# Fitting an antibody to the surface of CutA

The antibody Fv considered here covers a patch of helices and neighbouring loops on CutA, a divalent-cation tolerance protein from Acidobacteriota. This surface mixes aliphatic side chains with polar groups, several of them acidic.

Target sequence: MTEACVIFTTCGSEETALTIAAALVDQGVAACVNILPGLKSYYYYMGGTHLDEEVMLMIKSTKDRFEDVSQVITELHTYEVPEILMFPVEAASPAFLDWVRQSIAKPEYP

Starting antibody: VH: QVQLQESGPGLVKPSQTLSLTCSFSGFDSSIKTYAVGWIRQPSGKGLEWLAHITSFGNKSYNPSLKSRLTISKDTSKNQVSLKITSVTAADTAVYFCARENDKTMAFDSWGQGTLVTVSS VL: DIQMTQSTSSLSASVGDRVTITCRASQSVEQFLNWYQQKPGKAVKLLIYWISKLQSGVPSRFSGSGSGTDYTLTISSLQQEDFATYFCQQGLIHPFTFGQGTKLEIK

In silico complex, binder last:
């Protein structure tokens, strides 16, 4: 297992997805966010089935940043209980891992 | 009602290091909870973003000056500092600090600015 | 870097006029287009964020619009206190960048 992870969350609109993606990268808690439009979400809720269009965020970060990423998502998300799922990265190319680490390294405190 | 105030040397000689401090006061003024950016404006010219430091302490610099810039924060003093090394006349400007909104990325509160002149 | 261009550096108008200031980005900035007002001796003031959203405390005579790479700030009825320089700015990617400014002069 590497230190890297992929975090998924889904949004109801591209505007919300961009708001969250920009904040994650701007604040330095994610190295990259892929915004995947055209997600169809079929689910059961409140006694019926639903089909909605959503947007998925695929967030590249490290495991030690998960709480920071979750904090940003929760503060900016339109859903009351957003989906936030972390998947550890078993293996990745060394150059990619270095780039992720450098992009989001935790600063030393004063 | 957050208030920002820049503090700087006024006059700096070429090749020296320019040091700036941004102090925050007023309601909801803790720098633990938002990002702070530095922007400068040479006389009669446009605005240039220099750097920011986020609520998480992460830093980003304008690549045109990145090797010369250092941004830091001191949460105990509620201050953000910027240093620019090896200054030249091109660094003469009014320097602003500003709060970066964490949702919109817009600078929603600015200081009054402090003039720094680089001259022999 | 995303270049922000305000092709008009100076604009003259009278109190009561409708004024439009333009800004072009070298590529789409999505929703992250902001407008600022600068008066001599005063702190810079955010007017509009996300292309068209009015910042709290800003008079409703200010409005923003645009899409793709072309954006506008409109003042529907110019007031004496609106004499200032106006900047557009993109907040999508670092380095954040500003237009050169448009100075609004009252005739």
């Amino acid at each position: 297992m590497t230190e890297a992870c992929v975090i998924f969350t889904t949004c109801g609109s591209e505007e919300t997805a961009l708001t969250i993606a920009a904040a994650l990268v701007d604040q330095g808690v994610a190295a990259c966010v892929n915004i995947l439009p055209g997600l169809k979400s079929y689910y059961y809720y409140m006694g019926g089935t639903h089909l909605d269009e959503e947007v998925m965020l695929m967030i590249k970060s490290t495991k030690d940043r998960f709480e920071d990423v979750s904090q940003v998502i929760t503060e900016l998300h339109t859903y009351e209980v957003p989906e936030i799922l972390m998947f550890p990265v078993e293996a990745a190319s060394p150059a990619f891992l270095d780039w992720v680490r450098q992009s989001i390294a935790k600063p030393e405190y004063p | 009602q957050v208030q920002l105030q820049e503090s700087g040397p006024g006059l700096v000689k070429p090749s020296q290091t320019l040091s700036l401090t941004c102090s925050f006061s007023g309601f909801d003024s803790s720098i633990k909870t938002y990002a702070v950016g530095w922007i400068r404006q040479p006389s009669g010219k446009g605005l240039e973003w220099l750097a920011h430091i986020t609520s998480f302490g992460n830093k980003s610099y304008n690549p045109s000056l990145k090797s010369r810039l250092t941004i830091s924060k001191d949460t105990s003093k509620n201050q953000v500092s910027l240093k620019i090394t090896s200054v030249t006349a091109a660094d003469t400007a009014v320097y602003f600090c500003a709060r970066e909104n964490d949702k919109t990325m817009a600078f929603d509160s600015w200081g009054q600015g402090t003039l720094v002149t680089v001259s022999s | 870097d995303i270049q922000m261009t305000q092709s008009t550096s100076s604009l003259s108008a009278s109190v009561g006029d409708r004024v439009t200031i333009t800004c072009r980005a070298s590529q789409s900035v999505e929703q992250f287009l902001n407008w600022y007002q600068q008066k001599p001796g005063k702190a810079v003031k955010l007017l509009i964020y996300w292309i068209s959203k009015l910042q709290s405390g800003v008079p409703s005579r200010f409005s923003g619009s645009g899409s793709g790479t072309d954006y506008t700030l409109t003042i529907s009825s110019l007031q004496q206190e609106d004499f200032a320089t106006y900047f557009c700015q993109q907040g999508l990617i670092h380095p954040f960048t500003f237009g050169q400014g448009t100075k609004l002069e009252i005739k």

Every structure and every gain or loss described below is a computed estimate, with no measurement behind it. Residues are numbered sequentially along each chain. Each variant is built on the running best, initially the starting antibody, and compared with it.

## 1. What does light-chain Phe32Lys do?

Prediction: Affinity falls sharply in the model. In CDR-L1, Phe32 rests against target Leu18 and Ala22, whereas the lysine variant has no reliable pose. A charged side chain probably suits this nonpolar patch poorly.

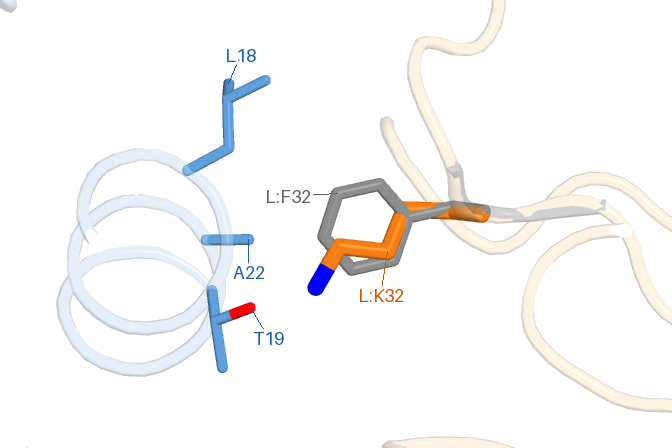
Light-chain Phe32Lys is overlaid near target Leu18, Thr19 and Ala22, with the old side chain gray, the new orange and target residues blue. Dashes in these pictures mark polar contacts in a single prediction; the text goes by what most predictions agree on, which may be fewer bonds.

## 2. How does heavy-chain His52Asp + Phe56Val + Asn58Gly fare?

Prediction: This variant comes out far behind. The original CDR-H2 residues together grip target Asp26 through Val29, and the model cannot place the altered antibody with confidence. Charge repulsion and lost packing are plausible causes, but the substitutions cannot be judged separately.

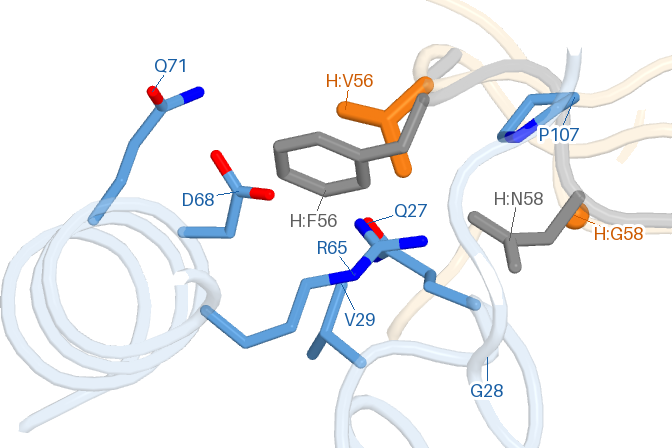
Heavy-chain Phe56Val + Asn58Gly is overlaid near target Gln27, Gly28 and Arg65.

## 3. What follows from heavy-chain Asn58Arg?

Prediction: The modelled interaction gets weaker. Asn58 hydrogen-bonds to target Arg65 and the backbone of Gly28 and Ala105. Arginine bonds instead to the target backbone at Val25 and Ser103, while heavy-chain His52 loses target Asp26. The longer side chain seems to disturb its neighbours.

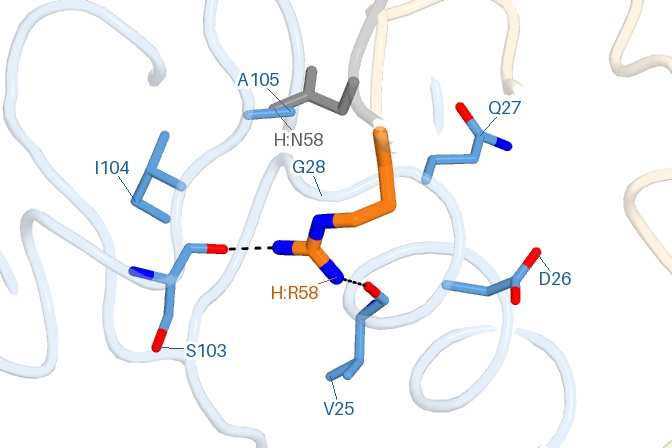
Heavy-chain Asn58Arg appears with target Val25, Gly28 and Ser103.

## 4. What about heavy-chain Met105Asn + light-chain Trp50His + light-chain His94Asn?

Prediction: By the model, this variant is far less likely to bind. Heavy-chain Met105 and light-chain His94 originally meet target Asp26, and light-chain Trp50 touches target Thr19. No dependable complex emerges to show which substitution matters most.

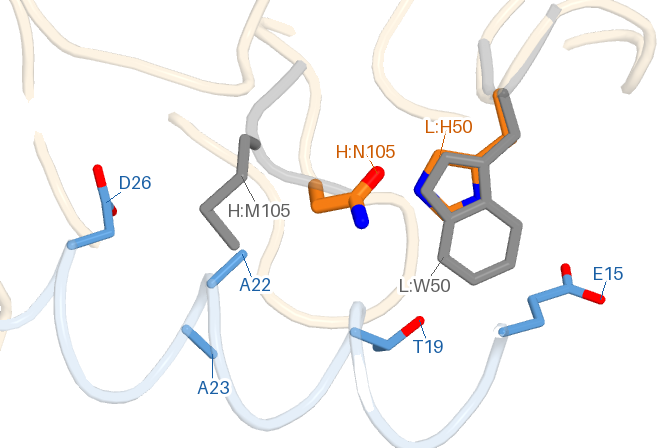
Heavy-chain Met105Asn + light-chain Trp50His is overlaid near target Thr19 and Asp26.

## 5. How does heavy-chain His52Tyr compare?

Prediction: Computed binding is much weaker. His52 lies against target Asp26 and hydrogen-bonds to its backbone. With tyrosine the pose is uncertain, perhaps because the larger ring cannot keep that geometry.

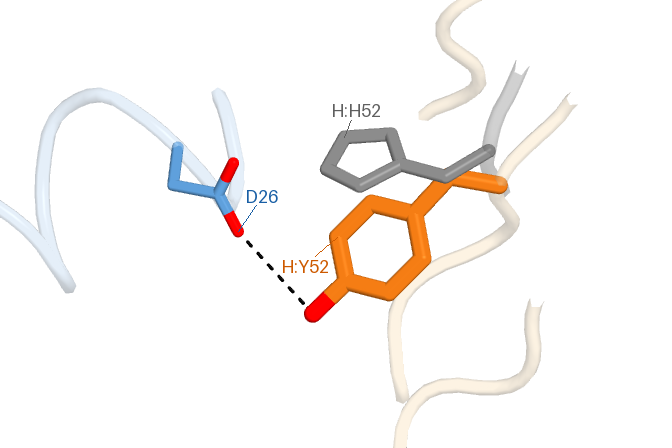
Heavy-chain His52Tyr appears beside target Asp26.

## 6. What happens with heavy-chain Asn58Leu?

Prediction: Expected affinity drops steeply. Leucine is close to asparagine in size, but its side chain cannot hydrogen-bond to target Gly28, Arg65 or Ala105. That may explain why no convincing pose is found.

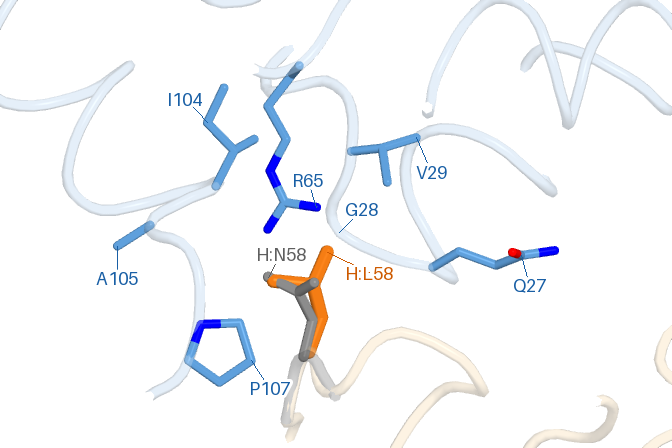
Heavy-chain Asn58Leu is overlaid near target Gly28, Arg65 and Ala105.

## 7. Where does heavy-chain Phe56Met + light-chain Glu30Gly + light-chain Gln31Met land?

Prediction: It lands far behind the running best. Light-chain Glu30 originally touches target Leu18, and light-chain Gln31 hydrogen-bonds to target Glu15 and Thr19. Replacing both, along with the heavy-chain ring, leaves no trustworthy pose and no single identifiable cause.

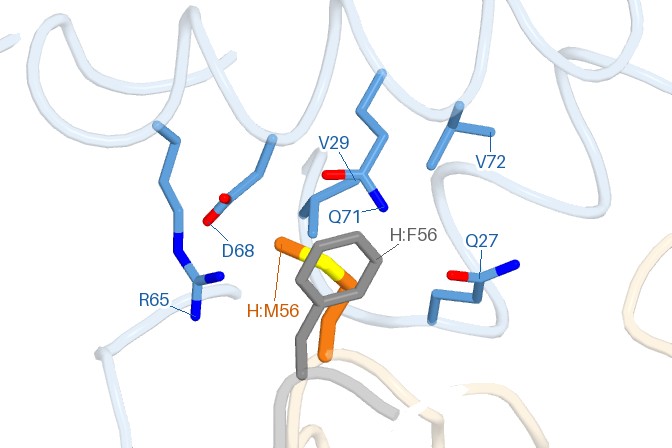
Heavy-chain Phe56Met is overlaid near target Gln27, Val29 and Val72.

## 8. What does light-chain Gln31Arg change?

Prediction: Modelled affinity rises. This CDR-L1 position trades hydrogen bonds to target Thr19 and the Glu15 backbone for packing and a salt bridge with Glu15. Pairing opposite charges probably helps. Elsewhere, heavy-chain Asn58 gains contact with target Pro107, and light-chain Trp50 loses its packing against target Thr19. This variant becomes the running best.

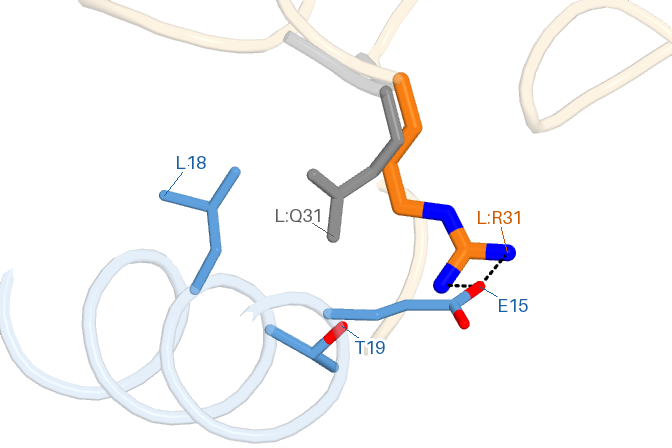
Light-chain Gln31Arg appears with target Glu15, Leu18 and Thr19.

## 9. What comes of heavy-chain Met105Phe?

Prediction: The modelled interaction gets much weaker. In CDR-H3, Met105 fits against target Ala22, Ala23 and Asp26, while the phenylalanine variant cannot be placed reliably. A flexible side chain may follow this helix better than a rigid ring.

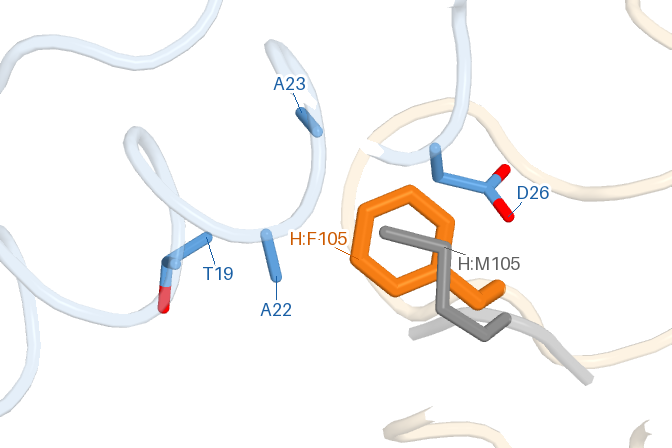
Heavy-chain Met105Phe appears with target Ala22, Ala23 and Asp26.

## 10. How does light-chain Trp50Leu fare?

Prediction: Binding is far less likely, by the model. Trp50 in CDR-L2 only grazes target Thr19 in the running best, yet leucine leaves the pose unresolved. The direct contacts do not explain so large a loss.

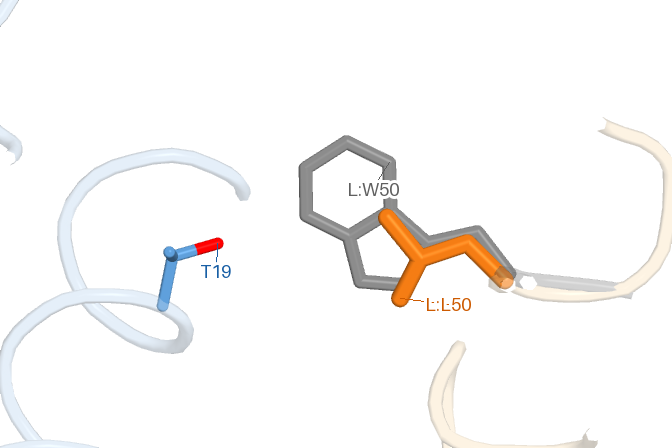
Light-chain Trp50Leu is overlaid near target Thr19.

## 11. What does heavy-chain Asn58Arg do alongside light-chain Arg31?

Prediction: Computed affinity falls a long way. Arginine again swaps asparagine's hydrogen bonds for bonds to the target backbone at Val25 and Ser103. The antibody shifts, heavy-chain His52 loses target Asp26, and heavy-chain Phe56 loses target Gln71. The new bonds apparently cannot compensate.

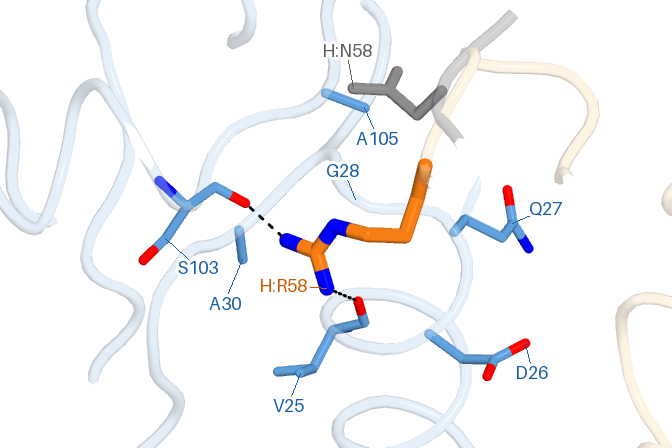
Heavy-chain Asn58Arg appears with target Val25, Asp26 and Ser103.

## 12. What is the effect of heavy-chain Phe56Asn?

Prediction: Modelled binding is far weaker. Phe56 spans target Gln27, Val29, Asp68, Gln71 and Val72, and the asparagine variant yields no credible complex. A short polar side chain probably covers this partly nonpolar surface poorly.

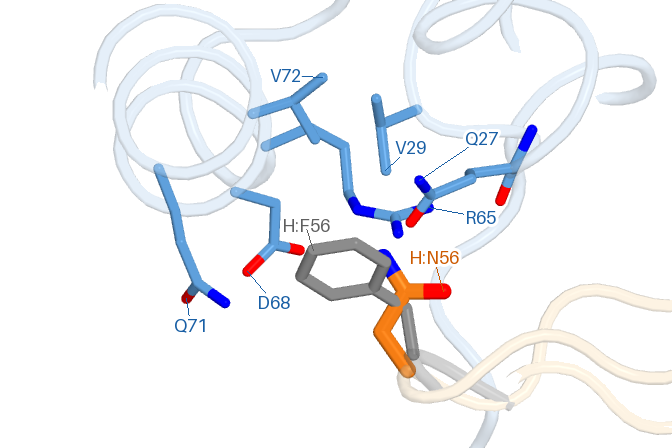
Heavy-chain Phe56Asn is overlaid near target Val29, Asp68 and Val72.

## 13. What about heavy-chain Asn58Lys + heavy-chain Met105Arg + light-chain Phe96Tyr?

Prediction: The combination comes out far behind. Long, positively charged side chains replace heavy-chain residues that contact target Gly28 and Ala22, while light-chain Phe96 in CDR-L3 originally just brushes target Asp26. The new pose is too uncertain to interpret.

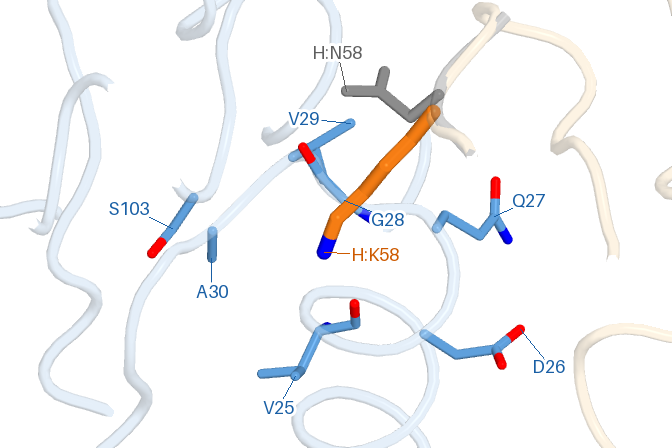
Heavy-chain Asn58Lys is overlaid near target Gln27, Gly28 and Ser103.

## 14. How does heavy-chain Ser55Thr + Asn58Lys + Met105Phe compare?

Prediction: Expected affinity falls heavily. Thr55, like serine, hardly reaches target Gln27. Lys58 bonds to the backbone of target Ser103 but gives up asparagine's hydrogen bonds, and Phe105 keeps target Ala22 and Asp26 but loses Ala23. Met105Phe is already costly alone, so it probably contributes here.

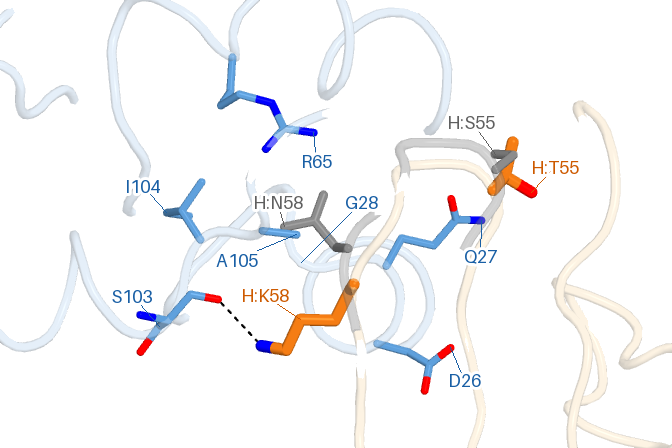
Heavy-chain Ser55Thr + Asn58Lys appears with target Gln27, Gly28 and Ser103.

## 15. What happens with heavy-chain Asp102Leu?

Prediction: The modelled interaction gets stronger. Asp102 in CDR-H3 sits near target Glu75, another negative charge, whereas leucine rests against target Gln27. Relief of that repulsion is a likely reason for the gain.

The antibody also shifts. The backbone of heavy-chain Lys32 and Thr33 now hydrogen-bonds to target Glu75, while heavy-chain His52 and Thr54 lose their bonds to the target backbone. Leu102 joins light-chain Arg31 in the running best.

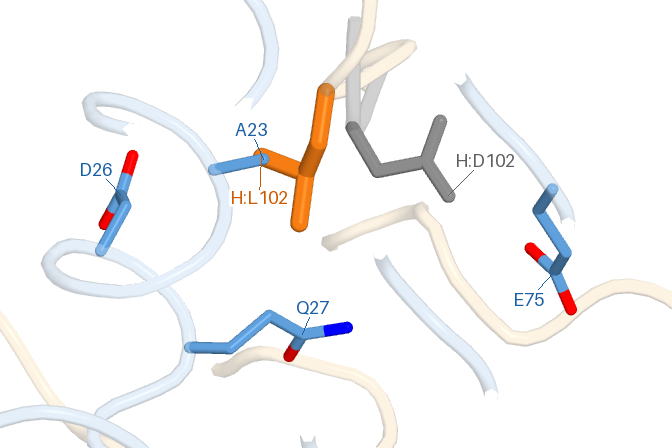
Heavy-chain Asp102Leu appears with target Gln27 and Glu75.

## 16. Where does heavy-chain Phe56Met + heavy-chain Glu100Leu + light-chain Arg31Gln land?

Prediction: It comes out ahead and becomes the running best. Heavy-chain Met56 loses target Val29 but reaches Gln71 and Val72, and its backbone bonds to target Gln27. Heavy-chain Leu100 makes no lasting contact, but it removes a negative charge near target Asp26, against which heavy-chain Leu102 now settles.

Light-chain Gln31 returns, giving up the salt bridge while keeping hydrogen bonds to target Glu15 and Thr19. Reduced repulsion may drive the gain, though no variant isolates it.

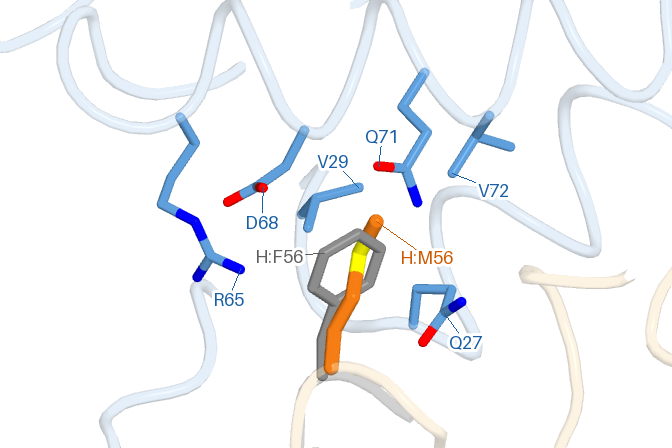
Heavy-chain Phe56Met appears with target Gln27, Asp68, Gln71 and Val72.

## What does CutA want from a binder?

The best design overall carries heavy-chain Phe56Met + Glu100Leu + Asp102Leu, and its predicted binding is far stronger than that of the starting antibody.

Final antibody: VH: QVQLQESGPGLVKPSQTLSLTCSFSGFDSSIKTYAVGWIRQPSGKGLEWLAHITSMGNKSYNPSLKSRLTISKDTSKNQVSLKITSVTAADTAVYFCARLNLKTMAFDSWGQGTLVTVSS VL: DIQMTQSTSSLSASVGDRVTITCRASQSVEQFLNWYQQKPGKAVKLLIYWISKLQSGVPSRFSGSGSGTDYTLTISSLQQEDFATYFCQQGLIHPFTFGQGTKLEIK

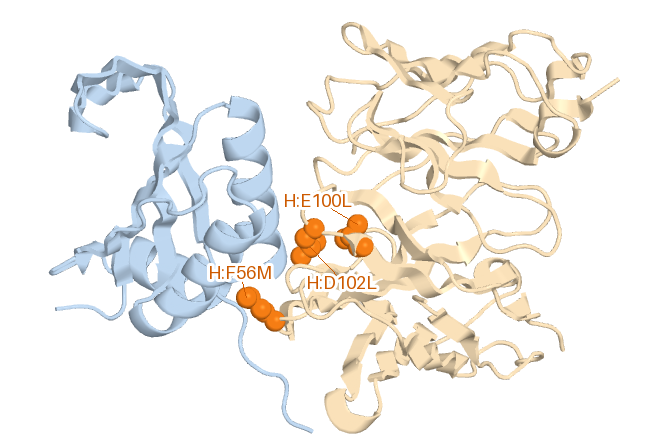
The final complex shows the target in pale blue and the antibody in pale orange, with side chains that differ from the start as orange spheres.

The predictions favor an interface centred on target Asp26 and Gln27, with leucines in place of acids at heavy-chain positions 100 and 102. The evidence is clearest at 102, which is changed alone. They also favor heavy-chain His52 and Asn58 for compact hydrogen bonding, a sizeable nonpolar side chain at heavy-chain 56, and flexible methionine at heavy-chain 105.

On the light-chain side, they favor Phe32 against target Leu18 and Ala22, and tryptophan at position 50. Light-chain position 31 suits a polar partner for target Glu15: arginine comes out ahead as a single substitution, though the final design uses glutamine.

By the model, the things to avoid are negative charge near target Asp26 and Glu75, charged or small polar residues over the nonpolar patches, bulkier rings at heavy-chain 52 and 105, and long or nonpolar replacements for heavy-chain Asn58.